User: The target is a PepSY domain-containing protein from Candidatus Lokiarchaeota.

Target sequence: MNESLNSLFSRWNELNAQIAQDLGSFDFESIKKIRKEQKQIENSIYDEVLLKAPQDIKQILPEECGEMEMGYEMSKNKFYFVMEAPDQDEEGPMILDAITIDSSGNVELIKDFEPPE

Starting binder sequence: SVRRLKRRIRRLLLNADGRDEVARELVRIAREHPGLDEVVTAAGQEIRVRSPPDDAPRLAVRRENDALTERLFPIRDGEPEAIIRPAPESERPR

Computed backbone of the complex, before any changes:
Amino acid sequence: MNESLNSLFSRWNELNAQIAQDLGSFDFESIKKIRKEQKQIENSIYDEVLLKAPQDIKQILPEECGEMEMGYEMSKNKFYFVMEAPDQDEEGPMILDAITIDSSGNVELIKDFEPPE
Amino acid sequence: SVRRLKRRIRRLLLNADGRDEVARELVRIAREHPGLDEVVTAAGQEIRVRSPPDDAPRLAVRRENDALTERLFPIRDGEPEAIIRPAPESERPR
Repeated sequence: MNESLNSLFSRWNELNAQIAQDLGSFDFESIKKIRKEQKQIENSIYDEVLLKAPQDIKQILPEECGEMEMGYEMSKNKFYFVMEAPDQDEEGPMILDAITIDSSGNVELIKDFEPPE
Repeated sequence: SVRRLKRRIRRLLLNADGRDEVARELVRIAREHPGLDEVVTAAGQEIRVRSPPDDAPRLAVRRENDALTERLFPIRDGEPEAIIRPAPESERPR
């Protein structure tokens, strides 16, 4: 076990806050460096999702998180990856699903997910 | 939709090579959507993207204390406009 999920969530969130600061000063060189580390963390969390997801969830997951929208809900200590729900009308409202993982490794699929701001 | 716009802008902010690319793409988005005037929060920033109507008065809303403001997003009467500013503290990561 390389790192706990709690440590990965915390580090991801620290890097996310640093990116927000660097965007405010338009420091894209710093953002590129931070994003390299943040992507490694995202991949590590996603590897845990693939490992621990129930089979019915695992069957619908892509092999990599790629450029999925994602985030950390501190109050629930859960990390989420956003997916577009299947069978959407291009002109209709976007319906989103999410895969969540908590610090204990419990993986859930949330239909019709409302991402926090 | 606003949600599709937010996701597109977030991806742009996290993957851009520099502010020139951000400015070009935000202007492109504004031009693709006539009459657009939306404010979204993405990556800890509040972003306004506006495609002005033909005859509407121009409202220049940008971060005036930032030396980078005008060079990133050209602001001209009748031109598309995009402004980036920090999100309110209640919407930033904690």

Reply: All structures and binding outcomes here are computed predictions, and none comes from a laboratory measurement.

User: What does Gly44→Thr do in a loop of the binder?

Reply: It is predicted to impair binding. Gly44 only grazes the target's Ala20, and the threonine variant cannot be placed on the target with confidence. A branched side chain may crowd this spot or strain the loop, but without a reliable structure that is a guess. The starting design remains the parent sequence.

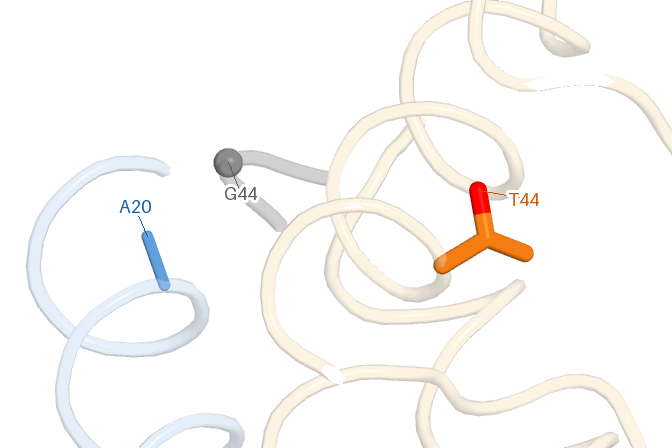
Gly44→Thr is laid onto the earlier design's pose near target Ala20, with the old side chain gray, the new one orange and target residues blue. In every panel, a dashed line is a polar contact in that particular model; the discussion ignores those that don't recur across predictions.

User: What about Arg3→Lys/Arg10→Phe, both in the first helix?

Reply: This pair is expected to be a much weaker binder. In the parent, Arg3 lies against the target's Met94 and Leu96, hydrogen-bonds to the Met94 backbone and forms a salt bridge with Glu114, while Arg10 rests against target Glu69. The variant has no dependable binding pose. Shorter reach at position 3 or the lost charge at position 10 could be responsible, and the step cannot separate them.

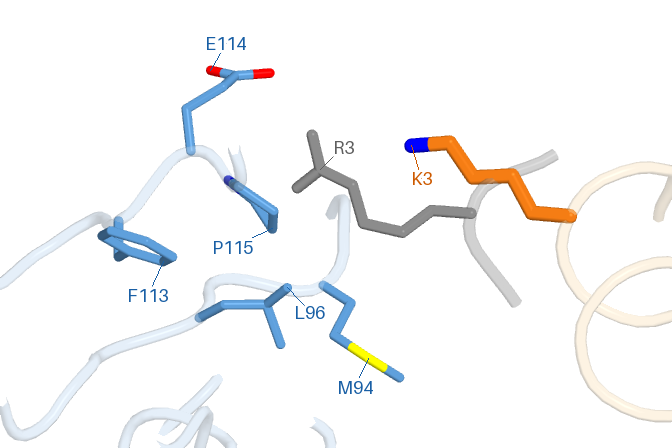
Arg3→Lys is shown with target Met94, Leu96, Phe113, Glu114 and Pro115.

User: And Val39→Thr, in the first strand?

Reply: It ranks far higher and becomes the parent sequence. Neither valine nor threonine keeps a contact with the target here, so the effect appears indirect. Elsewhere, binder Arg4 gains a salt bridge with target Glu84, binder Asn15 hydrogen-bonds to target Arg35, and binder Ala43 settles against target Ala20. Binder Leu13 leaves target Leu23. Threonine keeps the branched shape that suits a strand while adding a hydroxyl, but the contacts do not show why that helps.

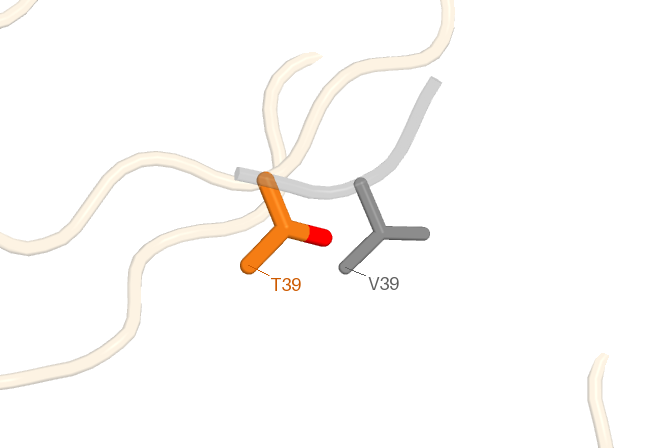
Val39→Thr is shown with no target residue close enough to draw.

User: How does Ser1→Asp/Arg3→Gly fare at the binder's N-terminus?

Reply: The prediction is that it greatly impairs binding. Ser1 had no lasting contact, and aspartate only brushes target Met94. Glycine gives up all of Arg3's contacts, and the binder sits differently. Binder Arg4 and Arg7 lose their salt bridges to target Glu84 and Glu69, although binder Leu13 and Leu14 find new contacts. Emptying the space over the target's Met94 and Leu96 is a plausible cause, though Asp1 may contribute.

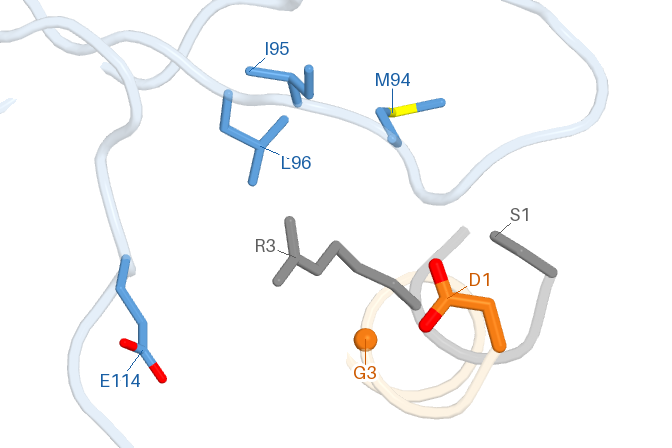
Ser1→Asp/Arg3→Gly is shown with target Met94, Ile95, Leu96 and Glu114.

User: What happens with Leu13→Met in the first helix?

Reply: The variant ranks far lower. Leu13 sits against the target's Phe28, whereas methionine only skims target Leu23, Phe28 and Ile31. Binder Arg7 also comes away from target Met94 and Leu96, and binder Asn15 switches its hydrogen bond from target Arg35 to Lys39. Both side chains are hydrophobic, so leucine's compact, branched shape seems to matter.

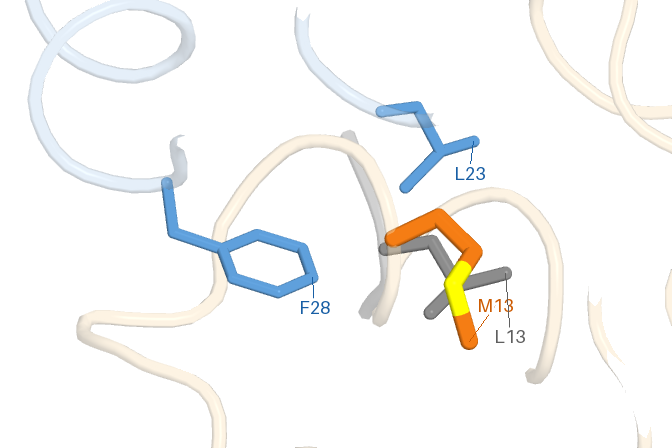
Leu13→Met is shown with target Leu23 and Phe28.

User: And Gly18→Ser, in the loop after that helix?

Reply: A weaker binder is expected. Gly18 lightly touches the target's Phe28 and Glu29, and serine keeps only the faint Phe28 contact. Despite some new contacts nearby, binder Arg4 loses its salt bridge to target Glu84, and binder Leu13 slides from target Phe28 to Leu23. The loop may need a backbone shape that glycine adopts more easily.

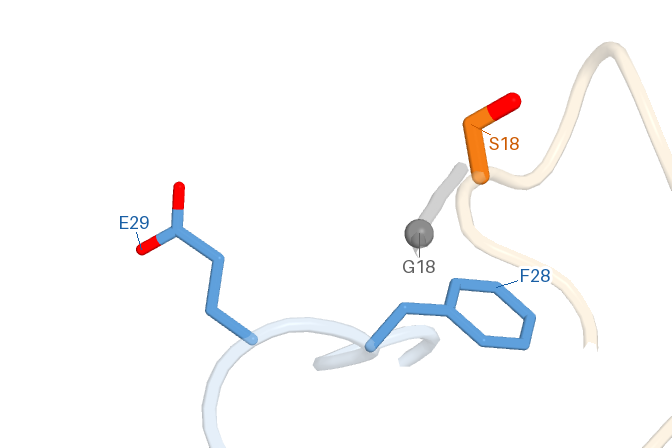
Gly18→Ser is shown with target Phe28 and Glu29.

User: What comes of Asp55→Gly/Arg71→Ala, in a loop and the fourth strand?

Reply: Together they are predicted to improve binding, and this becomes the parent sequence, with Thr39 retained. Position 55 stays clear of the target, while Ala71 meets target Phe26 as the arginine did. Binder Ile47 gains contact with target Leu23, and binder Asp17 with target Lys32. Binder Arg63 trades its hydrogen bond to the target's Gly24 backbone for simple contact. A small nonpolar group may suit the Phe26 ring, or glycine may relax the loop, but neither mutation can take the credit alone.

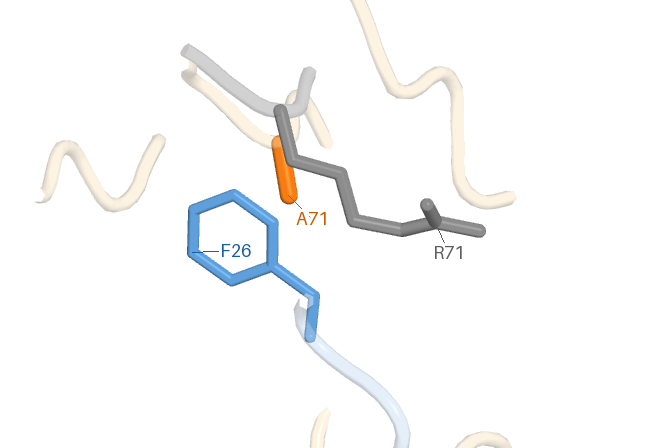
Arg71→Ala is shown with target Phe26.

User: How about Arg11→Glu/Glu70→Asp, in the first helix and fourth strand?

Reply: That combination ranks far below the new parent. Arg11 lay against the target's Glu67, which glutamate hardly reaches, and position 70 only grazes target Phe26 either way. Binder Arg3 and Arg7 lose their salt bridges to target Glu114 and Glu69, while binder Asn15 and Arg19 make new hydrogen bonds. Repulsion from the acidic target loop is a likely factor, though Asp70 is not ruled out.

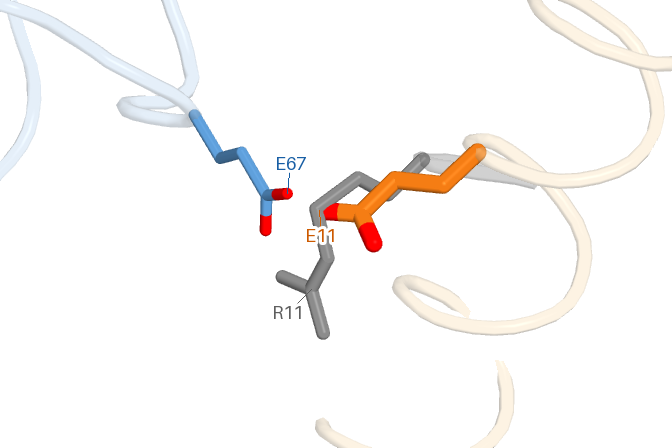
Arg11→Glu is shown with target Glu67.

User: What does Leu14→Asp/Glu64→His do, in the first helix and a loop?

Reply: It is predicted to impair binding. The backbone of Leu14 hydrogen-bonds to the target's Arg35, whereas aspartate has only glancing contact with target Ile19, Ile31 and Arg35 and forms no salt bridge. Binder Gln45 also leaves target Leu23. Position 64 makes no stable contact in either form, so suspicion falls on the charge placed beside two isoleucines, without proof.

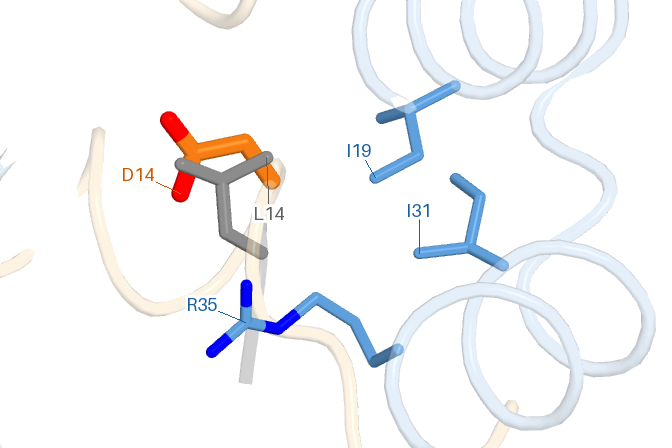
Leu14→Asp is shown with target Ile19, Ile31 and Arg35.

User: And Arg11→His/Leu59→Tyr, in the first helix and third strand?

Reply: The pair ranks lower. Tyrosine keeps leucine's contacts with the target's Phe26 and Phe28 and adds a hydrogen bond to its Leu23 backbone. Histidine, however, only brushes target Glu67, and binder Val61 loses target Phe26. Shortening residue 11 or crowding the aromatic patch could each outweigh the new bond.

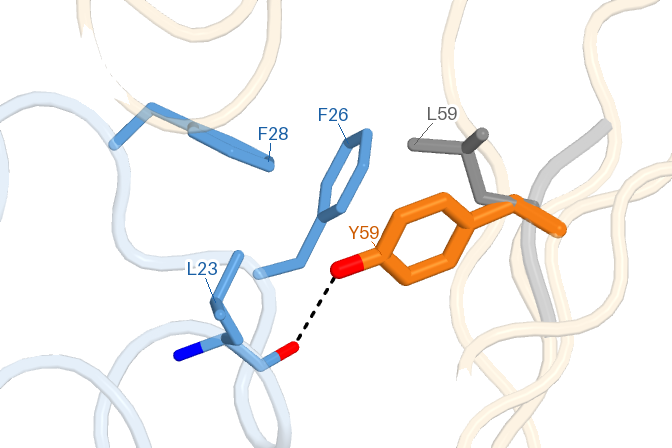
Leu59→Tyr is shown with target Leu23, Phe26 and Phe28.

User: What is the result of Arg10→Asp/Glu64→Arg?

Reply: Expect a much weaker binder from the predictions. Arg10 rested against the target's Glu69, aspartate holds no contact, and position 64 again stays off the interface. Binder Arg3 abandons target Leu96, Glu114 and the Met94 backbone, pairing with Glu69 instead, and binder Arg11 ends up near the like-charged target Arg35. Together with the earlier Phe10 variant, this suggests that Glu69 favors a positive neighbor, although both carried a second mutation.

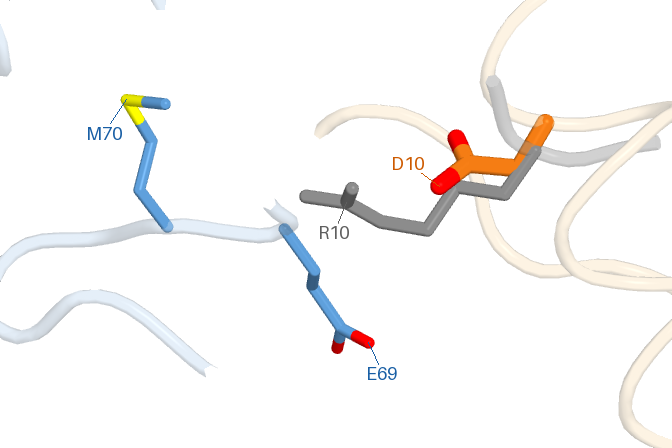
Arg10→Asp is shown with target Glu69 and Met70.

User: What about Arg11→Gln by itself?

Reply: This too is predicted to impair binding. Glutamine only skims the target's Glu67 and Met68. Binder Arg7 loses its salt bridge to target Glu69, and the backbone of binder Leu14 loses its hydrogen bond to target Arg35. This step isolates position 11 and agrees with the glutamate and histidine variants: arginine's length and charge seem to suit the acidic loop.

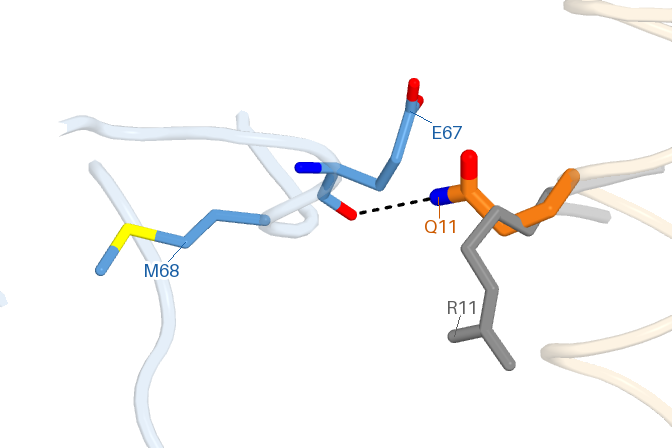
Arg11→Gln is shown with target Glu67 and Met68.

User: How does Val22→Leu do in the second helix?

Reply: It ranks about level with the parent, which stays in place. Leucine leans on the target's Phe28 just as valine does. The site apparently has room for a slightly larger hydrophobic group without rewarding it.

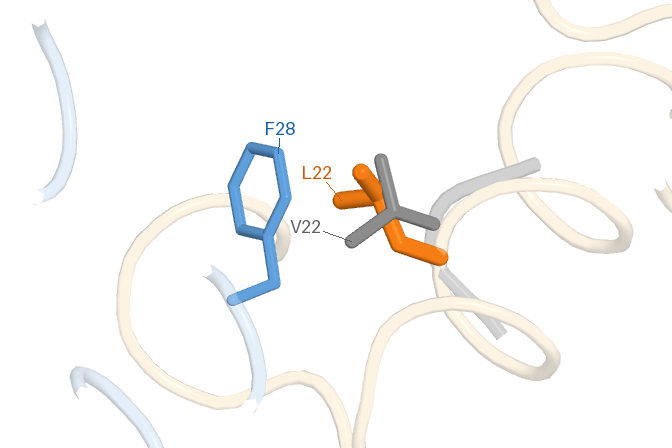
Val22→Leu is shown with target Phe28.

User: And Ala16→Glu, in the loop after the first helix?

Reply: The variant is expected to be a weaker binder. Alanine only grazed the target's Lys32, while glutamate lies along target Arg35, Lys36 and Lys39 and forms a salt bridge with Lys39. However, binder Asn15 loses its hydrogen bond to target Arg35 and its contact with Glu67, and binder Asp17 loses close contact with target Lys32. The new charge pair seems to come at its neighbors' expense.

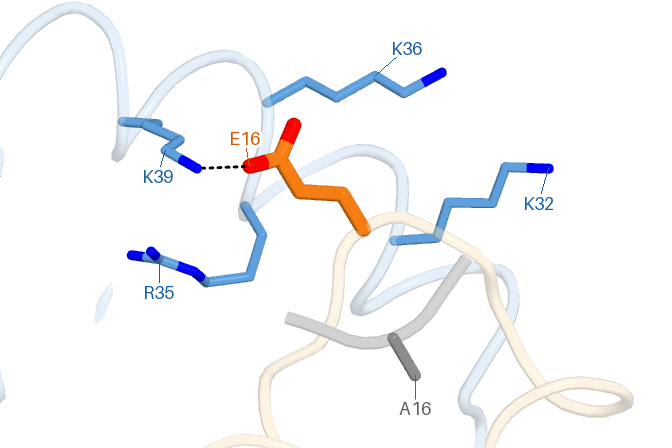
Ala16→Glu is shown with the old binder laid onto the new pose, beside target Lys32, Arg35, Lys36 and Lys39.

User: What does Ala42→Ser/Leu59→Val do, in the first and third strands?

Reply: It ranks lower. Position 42 has only a faint contact with target Leu23 before and after. Leu59 spanned the target's Phe26 and Phe28, but the shorter valine reaches only Phe26. The salt bridge from binder Arg7 to target Glu69 also goes. Leucine may be the best size here, though neither this step nor the tyrosine one isolates it.

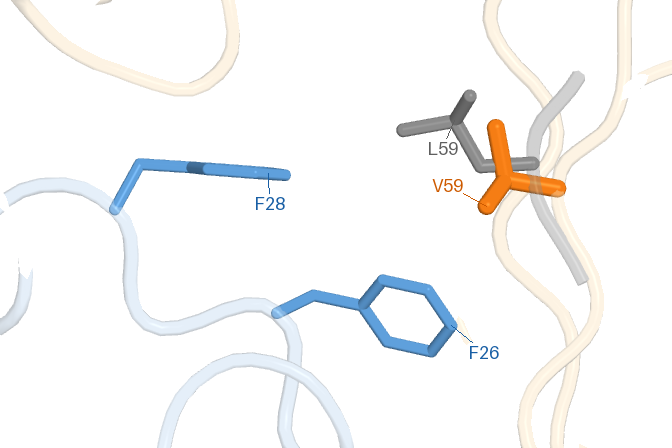
Leu59→Val is shown with target Phe26 and Phe28.

User: What about Arg3→Tyr/Thr69→Ile, in the first helix and fourth strand?

Reply: Predicted binding is essentially unchanged, so the parent stands. Tyrosine still covers the target's Met94 and Leu96, without arginine's hydrogen bond or its salt bridge to Glu114. Isoleucine meets target Phe26 as threonine did. Set beside the lysine and glycine variants, this suggests that a large, flat-ended side chain matters more than charge at position 3, although Ile69 could be offsetting a loss.

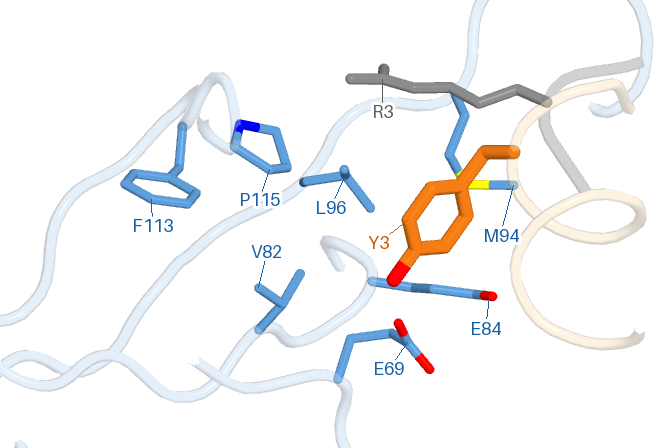
Arg3→Tyr is shown with target Glu69, Val82, Glu84, Met94, Leu96, Phe113 and Pro115.

User: And Leu72→Phe in the fourth strand?

Reply: The ranking hardly moves, and the mutation is not kept. In this parent, neither residue stays in contact with the target, so the ring has little to offer. Binder Leu59 loses touch with target Phe28, at no evident cost.

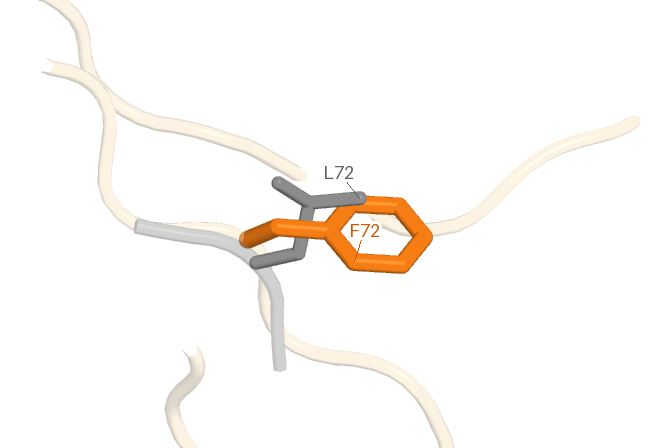
Leu72→Phe is shown with no target residue close enough to draw.

User: How does Leu13→Asp fare?

Reply: It is predicted to impair binding severely. Aspartate loses leucine's contact with the target's Phe28 and only brushes Ile31. Farther along the helix, binder Arg3 loses its bonds to target Glu114 and the Met94 backbone. A short, charged group is ill suited to this oily patch, and since methionine also fared badly, the site probably needs shape as well as hydrophobicity.

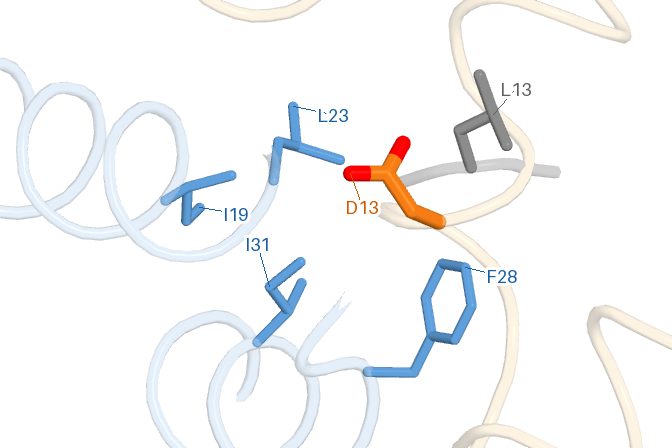
Leu13→Asp is shown with target Ile19, Leu23, Phe28 and Ile31.

User: What does Arg19→Met do in the second helix?

Reply: It ranks about the same, leaving the parent unchanged. Methionine keeps the contact with target Phe28, but the backbone hydrogen bond to target Glu29 disappears. Elsewhere, binder Lys6 and Thr41 bond to target Glu117, and binder Arg63 regains its hydrogen bond to target Gly24. The nonpolar stem of Arg19 may be its useful part.

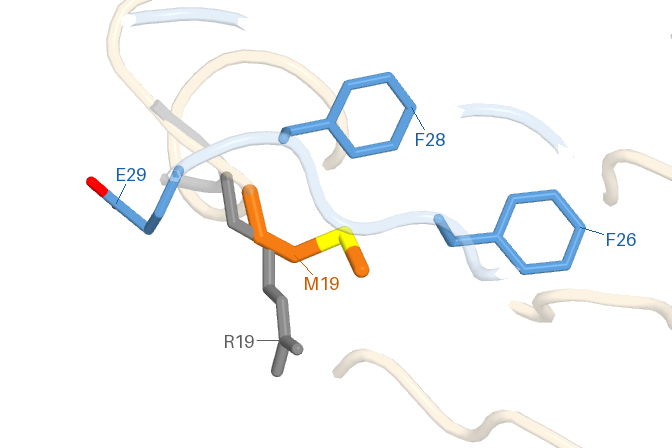
Arg19→Met is shown with target Phe26, Phe28 and Glu29.

User: Which design is best overall, and what does this target want from a binder?

Reply: The best carries Val39→Thr/Asp55→Gly/Arg71→Ala. It ranks far above the start, and its interface is predicted with confidence.

Final sequence: SVRRLKRRIRRLLLNADGRDEVARELVRIAREHPGLDETVTAAGQEIRVRSPPDGAPRLAVRRENDALTEALFPIRDGEPEAIIRPAPESERPR

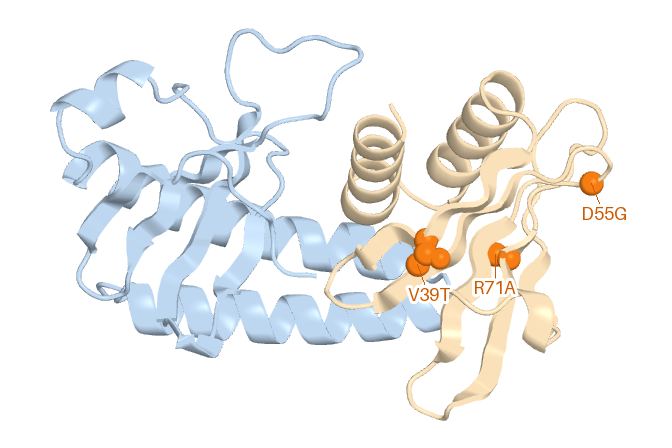
The whole final complex is shown with the target pale blue, the binder pale orange and the side chains that differ from the start as orange spheres.

The predictions favor an arginine-rich first helix facing the target's acidic residues. Binder Arg4 and Arg7 pair with target Glu84, and Arg7 with Glu69 too, while binder Arg10 and Arg11 lie against target Glu69 and Glu67. Position 3 seems to need a large side chain over target Met94 and Leu96, either arginine or possibly tyrosine.

They also favor nonpolar cover for the target's Leu23, Phe26 and Phe28. Binder position 13 prefers leucine, while positions 19 and 22 accept methionine and leucine respectively. On the binder's strands, Ile47 meets target Leu23, Leu59 spans both rings, and Val61, Thr69, Ala71 and Ile84 surround Phe26. Between these regions, binder Asn15 and the Leu14 backbone hold target Arg35, and binder Asp17 pairs with target Lys32.

The predictions argue against acidic residues at binder positions 10, 11, 13, 14 and 16, and against replacing Gly18 or Gly44, though the evidence at 10 and 14 comes only from paired mutations. They favor judging a new bond by what it displaces, and looking beyond the interface, since the largest gain comes from Thr39, which has no lasting contact with the target.